Researcher: This site, on a Cupin 2 conserved barrel domain protein, asks a binder to satisfy the hydrogen bonds of strand edges while covering hydrophobic side chains bordered by acidic ones.

The target sequence is MHPGKQAVELCYSLAHAIVPVGETSLVHSLRTSEVYYILSGQAQMHIDDFAEFVVAGDAIYIPPNAKQFITNCGDEPLVFICIVDPAWRQEDETIFPR

The starting minibinder, of 83 residues, is QGYRMLLYKIDKNGKAKLLMAIYKDKNGNLIIENFKYKEDEEIYDILDEYKDTIKQLLKFKKKLDKKGAKALIEKDFIEILKQ

Backbone model:
């Protein structure tokens, strides 16, 4: 029997997130990588020195330890899914001052 | 207990609220704890609609993790998968 195989196979966290019009998410990093998938809205994604505009249907890969934030630059709420694997833990997160 | 999936809602202030947990109990049974908050019911429907996309996003993440990828954006993610 290999209990470690079953216990490790798929422990991830999924989040539904909203950023209101004209607002910017918390500036933070995670020790794990993260993926965003944009459901609706228009935004500028910032990952360290990288910045790009994103719209619904776009997927964003954020490598481990990268400083990240996303600014809603559209006229509707920005709605997206966040995926963290292994599952999000508070000790993996660093929050930065503005 | 080994959690298989945790579902959160993140509000405008960055605060996370746990909506659902899927885990295996000590007997190996798959348990789904859905808190079923009325104000958040639409989130469950949205995530069910995108369940196949979420599986593909997990594969995307694992592939990029394995190769040590830098930041990147895959424009129109589902359409690219069809090609």
């Amino acid at each position: 029997m290999h209990p470690g195989k079953q216990a490790v196979e798929l422990c991830y966290s999924l989040a539904h997130a909203i950023v209101p019009v004209g607002e910017t998410s918390l500036v933070h990093s995670l020790r794990t990588s993260e993926v965003y998938y944009i459901l609706s809205g228009q935004a500028q994604m910032h990952i360290d020195d990288f910045a790009e505009f994103v719209v619904a249907g776009d997927a964003i890969y954020i490598p481990p330890n990268a400083k990240q934030f996303i600014t809603n630059c559209g006229d509707e709420p920005l709605v997206f899914i966040c995926i963290v694997d292994p599952a999000w833990r508070q000790e993996d997160e660093t929050i930065f001052p503005r | 207990q080994g959690y298989r999936m945790l579902l959160y809602k993140i509000d405008k202030n960055g605060k996370a609220k746990l909506l659902m947990a899927i885990y295996k109990d000590k007997n190996g049974n798959l348990i789904i704890e859905n808190f079923k908050y009325k104000e958040d019911e639409e989130i469950y429907d949205i995530l069910d609609e995108y369940k196949d996309t979420i599986k593909q996003l997990l594969k995307f993440k694992k592939k990029l993790d394995k190769k040590g990828a830098k930041a990147l954006i895959e424009k129109d993610f589902i359409e690219i998968l069809k090609q």

Modeller: All structures and effects here are predictions, and real binding may differ.

Researcher: Tell me what p.Ile10Val + p.Glu74Tyr + p.Phe77Arg does to affinity.

Modeller: It lowers predicted affinity sharply. Binder positions 10 and 74 keep their backbone hydrogen bonds, but the shorter Val10 leaves target Ala15 and Ala17. Arg77 loses phenylalanine's packing against target Tyr37 and Ala59 and its backbone bond to Gly57. Reduced hydrophobic cover is a plausible cause.

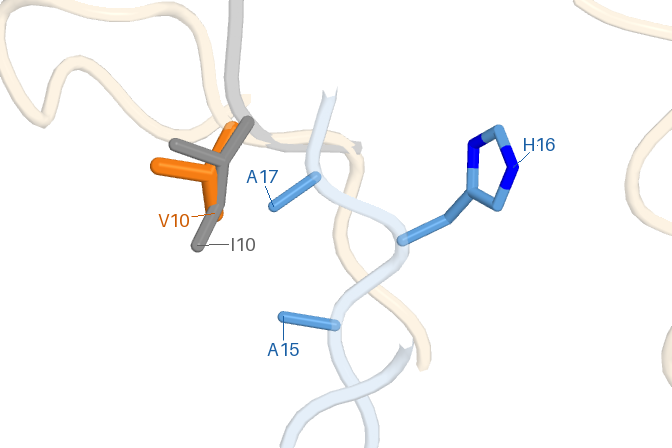
p.Ile10Val, with the old side chain gray, the new one orange, and target Ala15, His16 and Ala17 blue. Each close-up shows one of several predicted models, with close polar atoms joined by dashes; the discussion ignores those that don't recur across predictions.

Researcher: Would you keep or drop p.Ile10Arg + p.Leu47Lys + p.Lys61Ala?

Modeller: Drop it; predicted binding suffers badly. The mutant cannot be placed reliably, so its contacts are unknown. It puts charges where the binder covered target Ala15, Ala17, Leu14 and Ile81, and removes the lysine bonded to target Ser33 and Asp85. Any of these could matter.

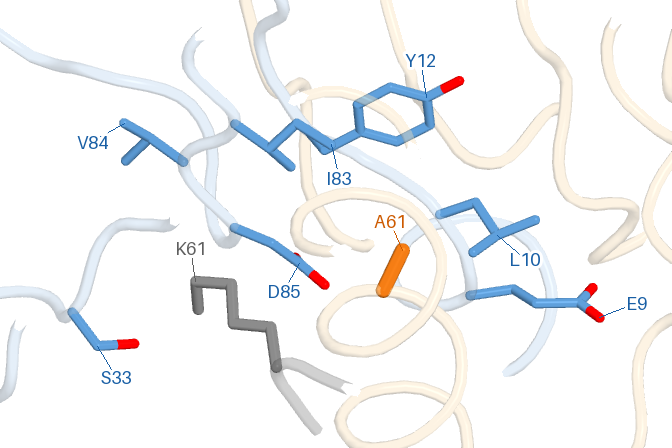
p.Lys61Ala, overlaid on the earlier pose, near target Ser33, Val84 and Asp85.

Researcher: Summarise the binding consequence of p.Arg4Glu + p.Leu57Ala.

Modeller: Enhanced binding is predicted, and this becomes the parent sequence. Binder Arg4 only grazes target Cys11 and Tyr12, whereas Glu4 pairs its backbone with target Ile18, suggesting that the first strand realigns. Ala57 gives up most of leucine's contact with target Val35, Tyr37 and Ile83. The new pairing may outweigh that loss.

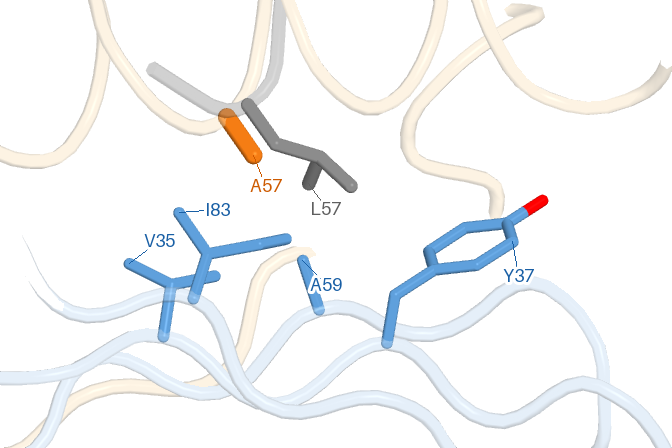
p.Leu57Ala beside target Val35, Tyr37 and Ile83.

Researcher: Is p.Glu42Phe a favourable change?

Modeller: Yes, it is predicted to be favourable, and joins the parent sequence. The glutamate has no stable partner, while Phe42 rests against target His16, probably because an aromatic ring suits histidine's flat surface. Further along that helix, binder Ile43 and Leu47 gain contact with target Leu14.

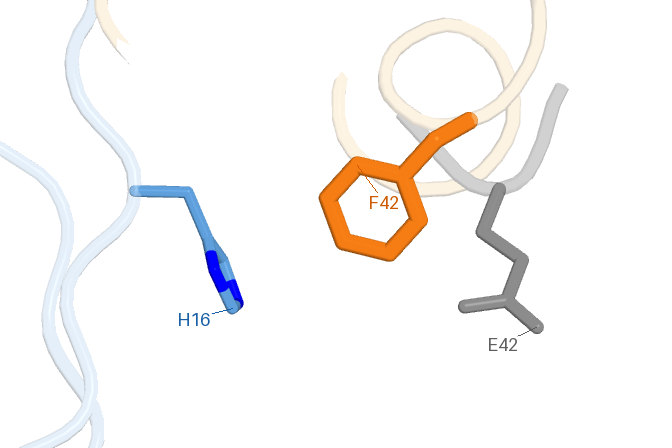
p.Glu42Phe beside target His16.

Researcher: Will p.Ile78Leu let the binder engage more strongly?

Modeller: No, far less strongly in the prediction. This second-helix position goes from no lasting contact to brushing target Tyr37, yet the pose changes. Binder Tyr3 leaves target Val19, Pro20 and Ser25, and Met5 returns to its starting partners, target Tyr12 and Leu14. The local contacts don't explain this rearrangement.

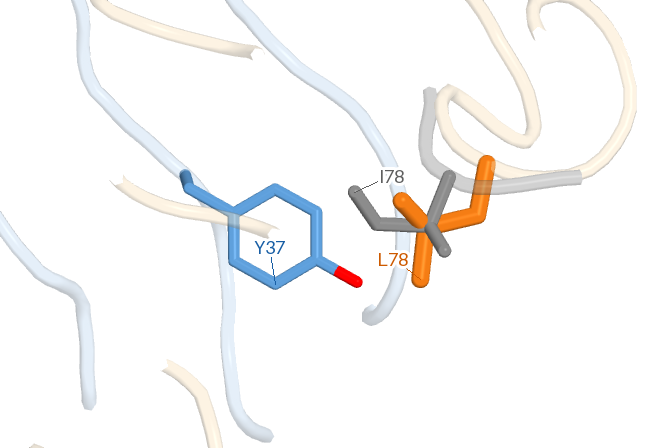
p.Ile78Leu beside target Tyr37.

Researcher: What does p.Phe42Asn + p.Phe60Ile + p.Ala71Leu do to affinity?

Modeller: It lowers the expected affinity. The binder's first helix loses the ring against target His16 and the ring against Val35 and Tyr61. Binder loop position 71 trades target Ile47 and Phe50 for Glu52 and Asp58, acidic neighbours that seem ill suited to leucine.

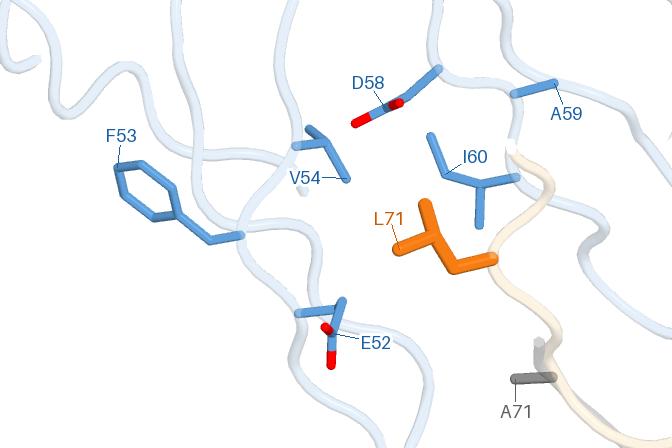
p.Ala71Leu near target Glu52 and Asp58, with the old binder overlaid on the new pose.

Researcher: Keep or drop p.Tyr3Val + p.Lys12Trp + p.Ile73Tyr?

Modeller: Drop it; modelled binding suffers. Val3 loses tyrosine's hold on target Val19, Pro20 and Ser25, although Trp12 makes firmer contact with target Leu10. In the binder's fourth strand, Tyr73 exchanges target Phe50, Val54 and Asp58 for Met45 and Ile47. The gains apparently fail to compensate.

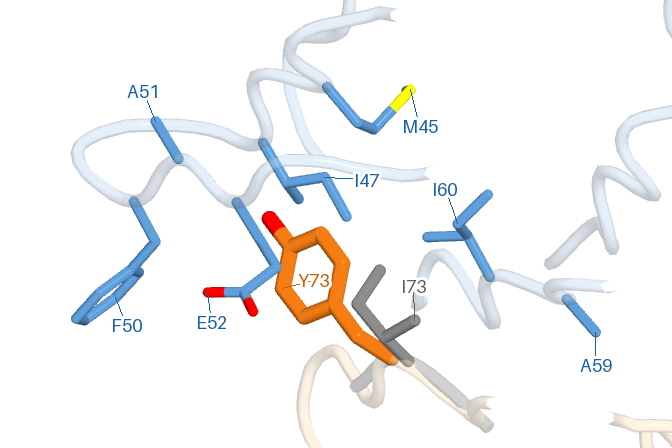
p.Ile73Tyr among target Met45, Ile47, Glu52 and Ile60.

Researcher: Summarise the consequence of p.Met5Leu + p.Ile10Trp.

Modeller: Greatly reduced binding is predicted. Binder position 5 moves from target Ala15 and Ala17 to Tyr12 and Leu14, while position 10 leaves those two for target His16, Ala17 and His28. The first strand thus runs opposite to its direction in the parent sequence, perhaps because tryptophan is too bulky for isoleucine's place.

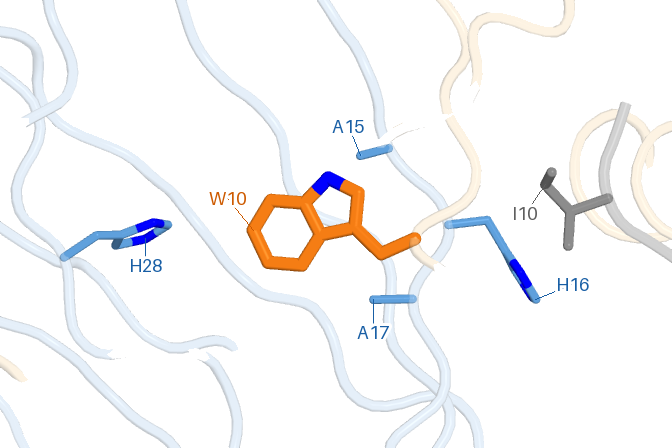
p.Ile10Trp near target His16, Ala17 and His28, with the old binder overlaid on the new pose.

Researcher: Is p.Glu4Arg + p.Leu7Arg + p.Ala71Ser favourable?

Modeller: It is predicted to be neutral, so the parent sequence stays. Arg4 keeps the backbone bond to target Ile18, so that pairing doesn't require glutamate. Arg7 loses target Ala15, but stays on Trp88 and adds a salt bridge to Glu93. Ser71 keeps target Ile47 and loses Phe50. These changes may cancel.

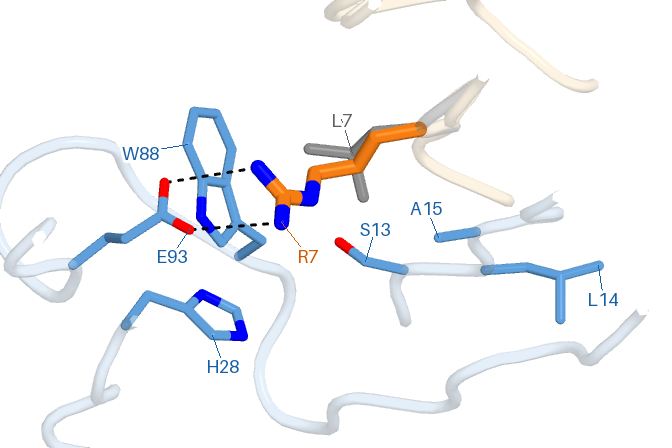
p.Leu7Arg near target Ala15, Trp88 and Glu93.

Researcher: Will p.Tyr3Leu + p.Phe42Tyr make the binder engage more strongly?

Modeller: No, much weaker engagement is expected. Tyr42 still lies against target His16, but Leu3 loses target Val19, Pro20 and Ser25, and the binder shifts, breaking the bond to target Ile18. Binder Tyr3 may anchor the strand, though this pair doesn't isolate its role.

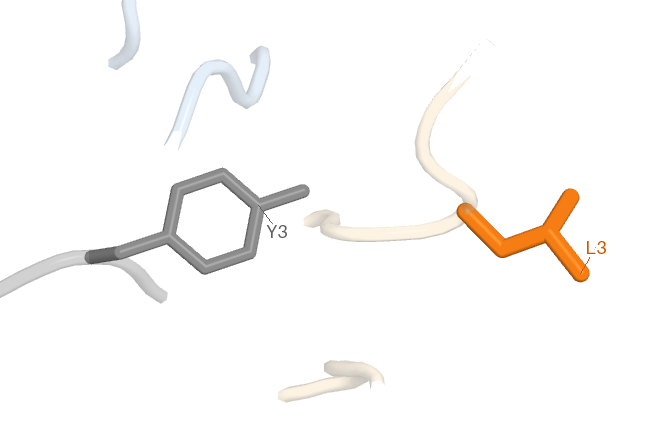
p.Tyr3Leu, with the old binder overlaid on the new pose and no target residue close enough to draw.

Researcher: Tell me what p.Lys9Ile + p.Asp65Glu + p.Ala71Gln does to affinity.

Modeller: Computed affinity falls steeply, and no dependable pose emerges. In the parent sequence, Lys9 touches target Ala87, Asp65 hydrogen-bonds to target Ser33 and Tyr61, and Ala71 meets target Ile47 and Phe50. A longer acid might misplace those bonds, but the cause is unresolved.

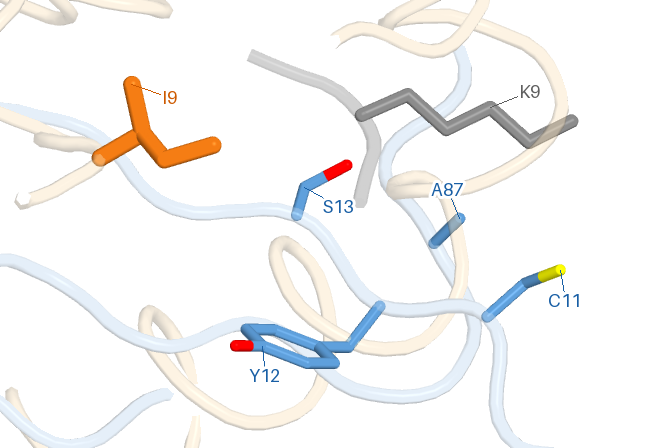
p.Lys9Ile, overlaid on the earlier pose, near target Cys11 and Ala87.

Researcher: Would you keep p.Lys9Arg + p.Met20Ile or drop it?

Modeller: Drop it; predicted binding is far poorer. Arg9 leaves target Ala87 and merely skims His16, while Ile20, in the binder's second strand, loses methionine's contact with target Trp88. The first strand realigns too, so these contacts may help to position it.

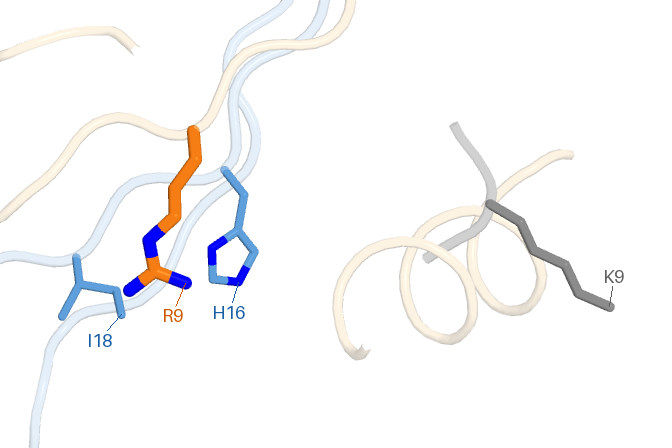
p.Lys9Arg near target His16 and Ile18, with the old binder overlaid on the new pose.

Researcher: Summarise the consequence of p.Lys61Asp.

Modeller: Severely reduced binding is expected. From the binder's first helix, lysine lies along target Val35 and Val84 and hydrogen-bonds to Ser33 and the backbone of Asp85. Aspartate makes only faint contact, probably because it is too short and brings negative charge near another acid. Binder Tyr3 also loses its packing.

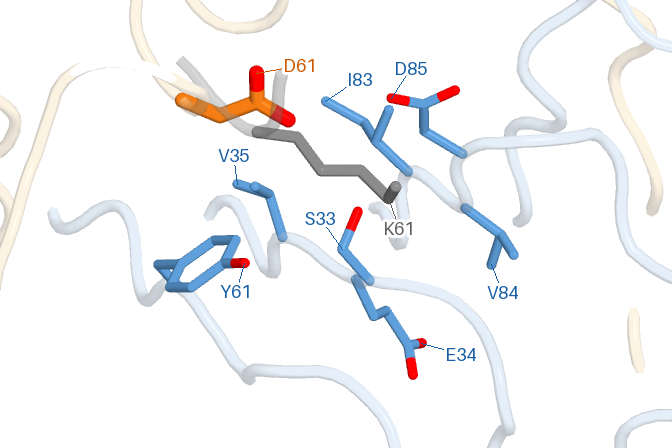
p.Lys61Asp among target Ser33, Val35, Val84 and Asp85.

Researcher: Is p.Met20Arg + p.Ala57Leu + p.Glu74Ala a favourable change?

Modeller: Yes, the prediction is favourable, and all three enter the parent sequence. Arg20 keeps contact with target Trp88 and adds a salt bridge to Glu93. The restored Leu57 reaches target Tyr37 as well as Ile83, and Ala74 retains the backbone bond to target Ala59. Charge pairing and fuller packing may both help, despite binder Phe77 losing its bond to target Gly57.

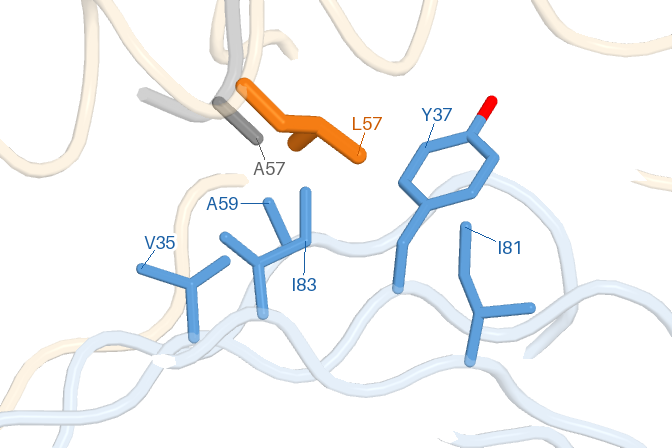
p.Ala57Leu beside target Val35, Tyr37 and Ile83.

Researcher: Will p.Glu4Met + p.Phe42Arg + p.Tyr50Met let it engage more strongly?

Modeller: No, about as strongly in the prediction, so the parent sequence stands. Met4 adds packing against target Val19 and Pro20, which binder Tyr3 vacates. Arg42 loses target His16, while Met50 extends from target Leu39 to Tyr37 and Ile81. Contact seems simply redistributed.

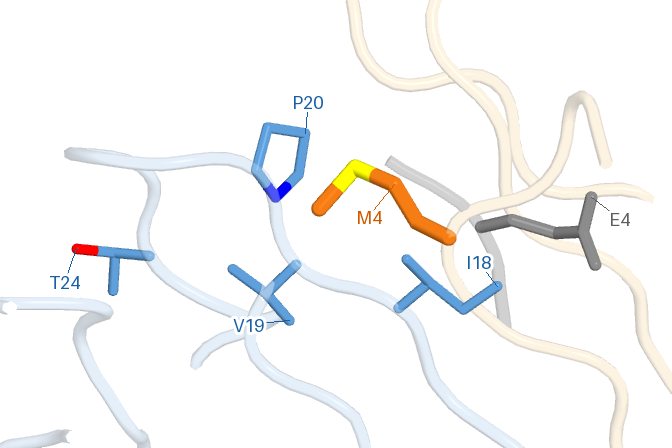
p.Glu4Met near target Ile18, Val19 and Pro20.

Researcher: What does p.Phe77Val do to affinity?

Modeller: It leaves predicted affinity about unchanged and isn't carried forward. Valine loses target Tyr37 and scarcely reaches Ala59, so the ring appears dispensable here. The earlier Arg77 mutant may therefore suffer from its charge, its companion mutations or its different background.

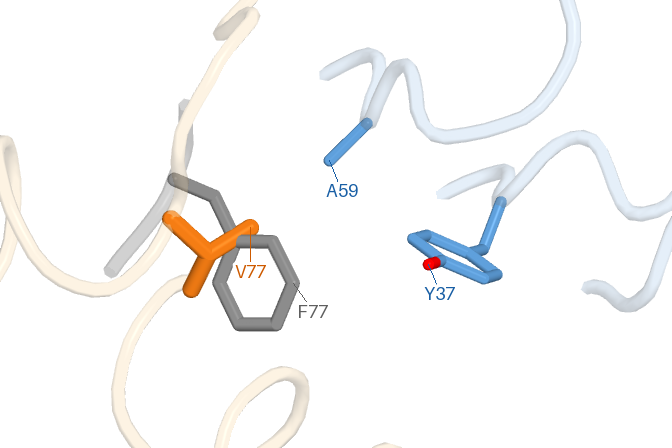
p.Phe77Val beside target Tyr37 and Ala59.

Researcher: Keep or drop p.Phe60Leu + p.Asp65Pro?

Modeller: Drop it; binding is expected to suffer. Leu60 loses the ring's contacts with target Val35, Ala59 and Tyr61. Pro65 cannot make aspartate's hydrogen bonds to target Ser33 and Tyr61, and may strain the helix. Either mutation could be responsible.

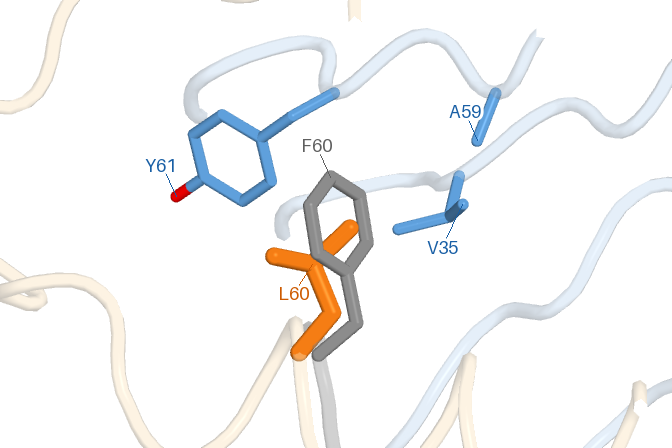
p.Phe60Leu beside target Val35, Ala59 and Tyr61.

Researcher: Which design is best overall?

Modeller: The one carrying p.Arg4Glu + p.Met20Arg + p.Glu42Phe + p.Glu74Ala, with position 57 back at leucine. Its predicted binding is far better than the start's, and its interface is modelled with confidence.

Its sequence is QGYEMLLYKIDKNGKAKLLRAIYKDKNGNLIIENFKYKEDEFIYDILDEYKDTIKQLLKFKKKLDKKGAKALIAKDFIEILKQ

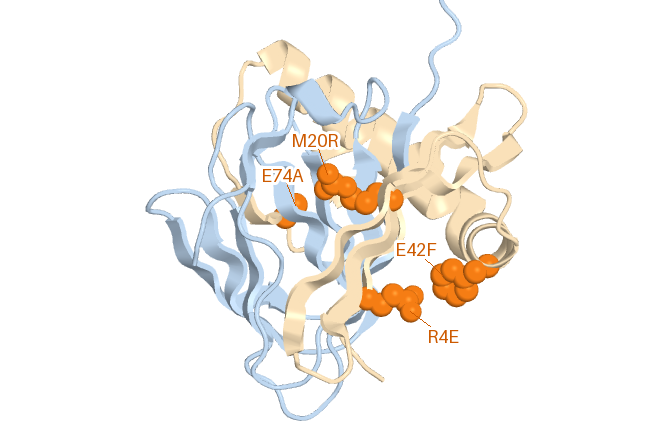
The final complex, with the target pale blue, the binder pale orange and side chains that differ from the start as orange spheres.

Researcher: What does this target want from a binder?

Modeller: The predictions favour backbone pairing along two target edges: binder residues 4 to 10 running antiparallel from target Ile18 to Tyr12, and binder residues 72 and 74 against target Tyr61 and Ala59. These bonds survive varied side chains at binder positions 4 and 74.

Single mutations support a long, positive lysine at binder position 61, and phenylalanine over glutamate at 42, though that ring can go without net cost alongside other changes. Combined mutants suggest aromatic rings at 3 and 60, methionine at 5, isoleucine at 10 and 73, a short hydrogen-bond acceptor at 65, and arginine at 20 to reach target Trp88 and Glu93.

The predictions disfavour aspartate at 61 and, less certainly, aliphatic replacements at 3 and 60. Avoid changes that send the first strand back toward its starting alignment, which even a mutation as mild as p.Ile78Leu can do.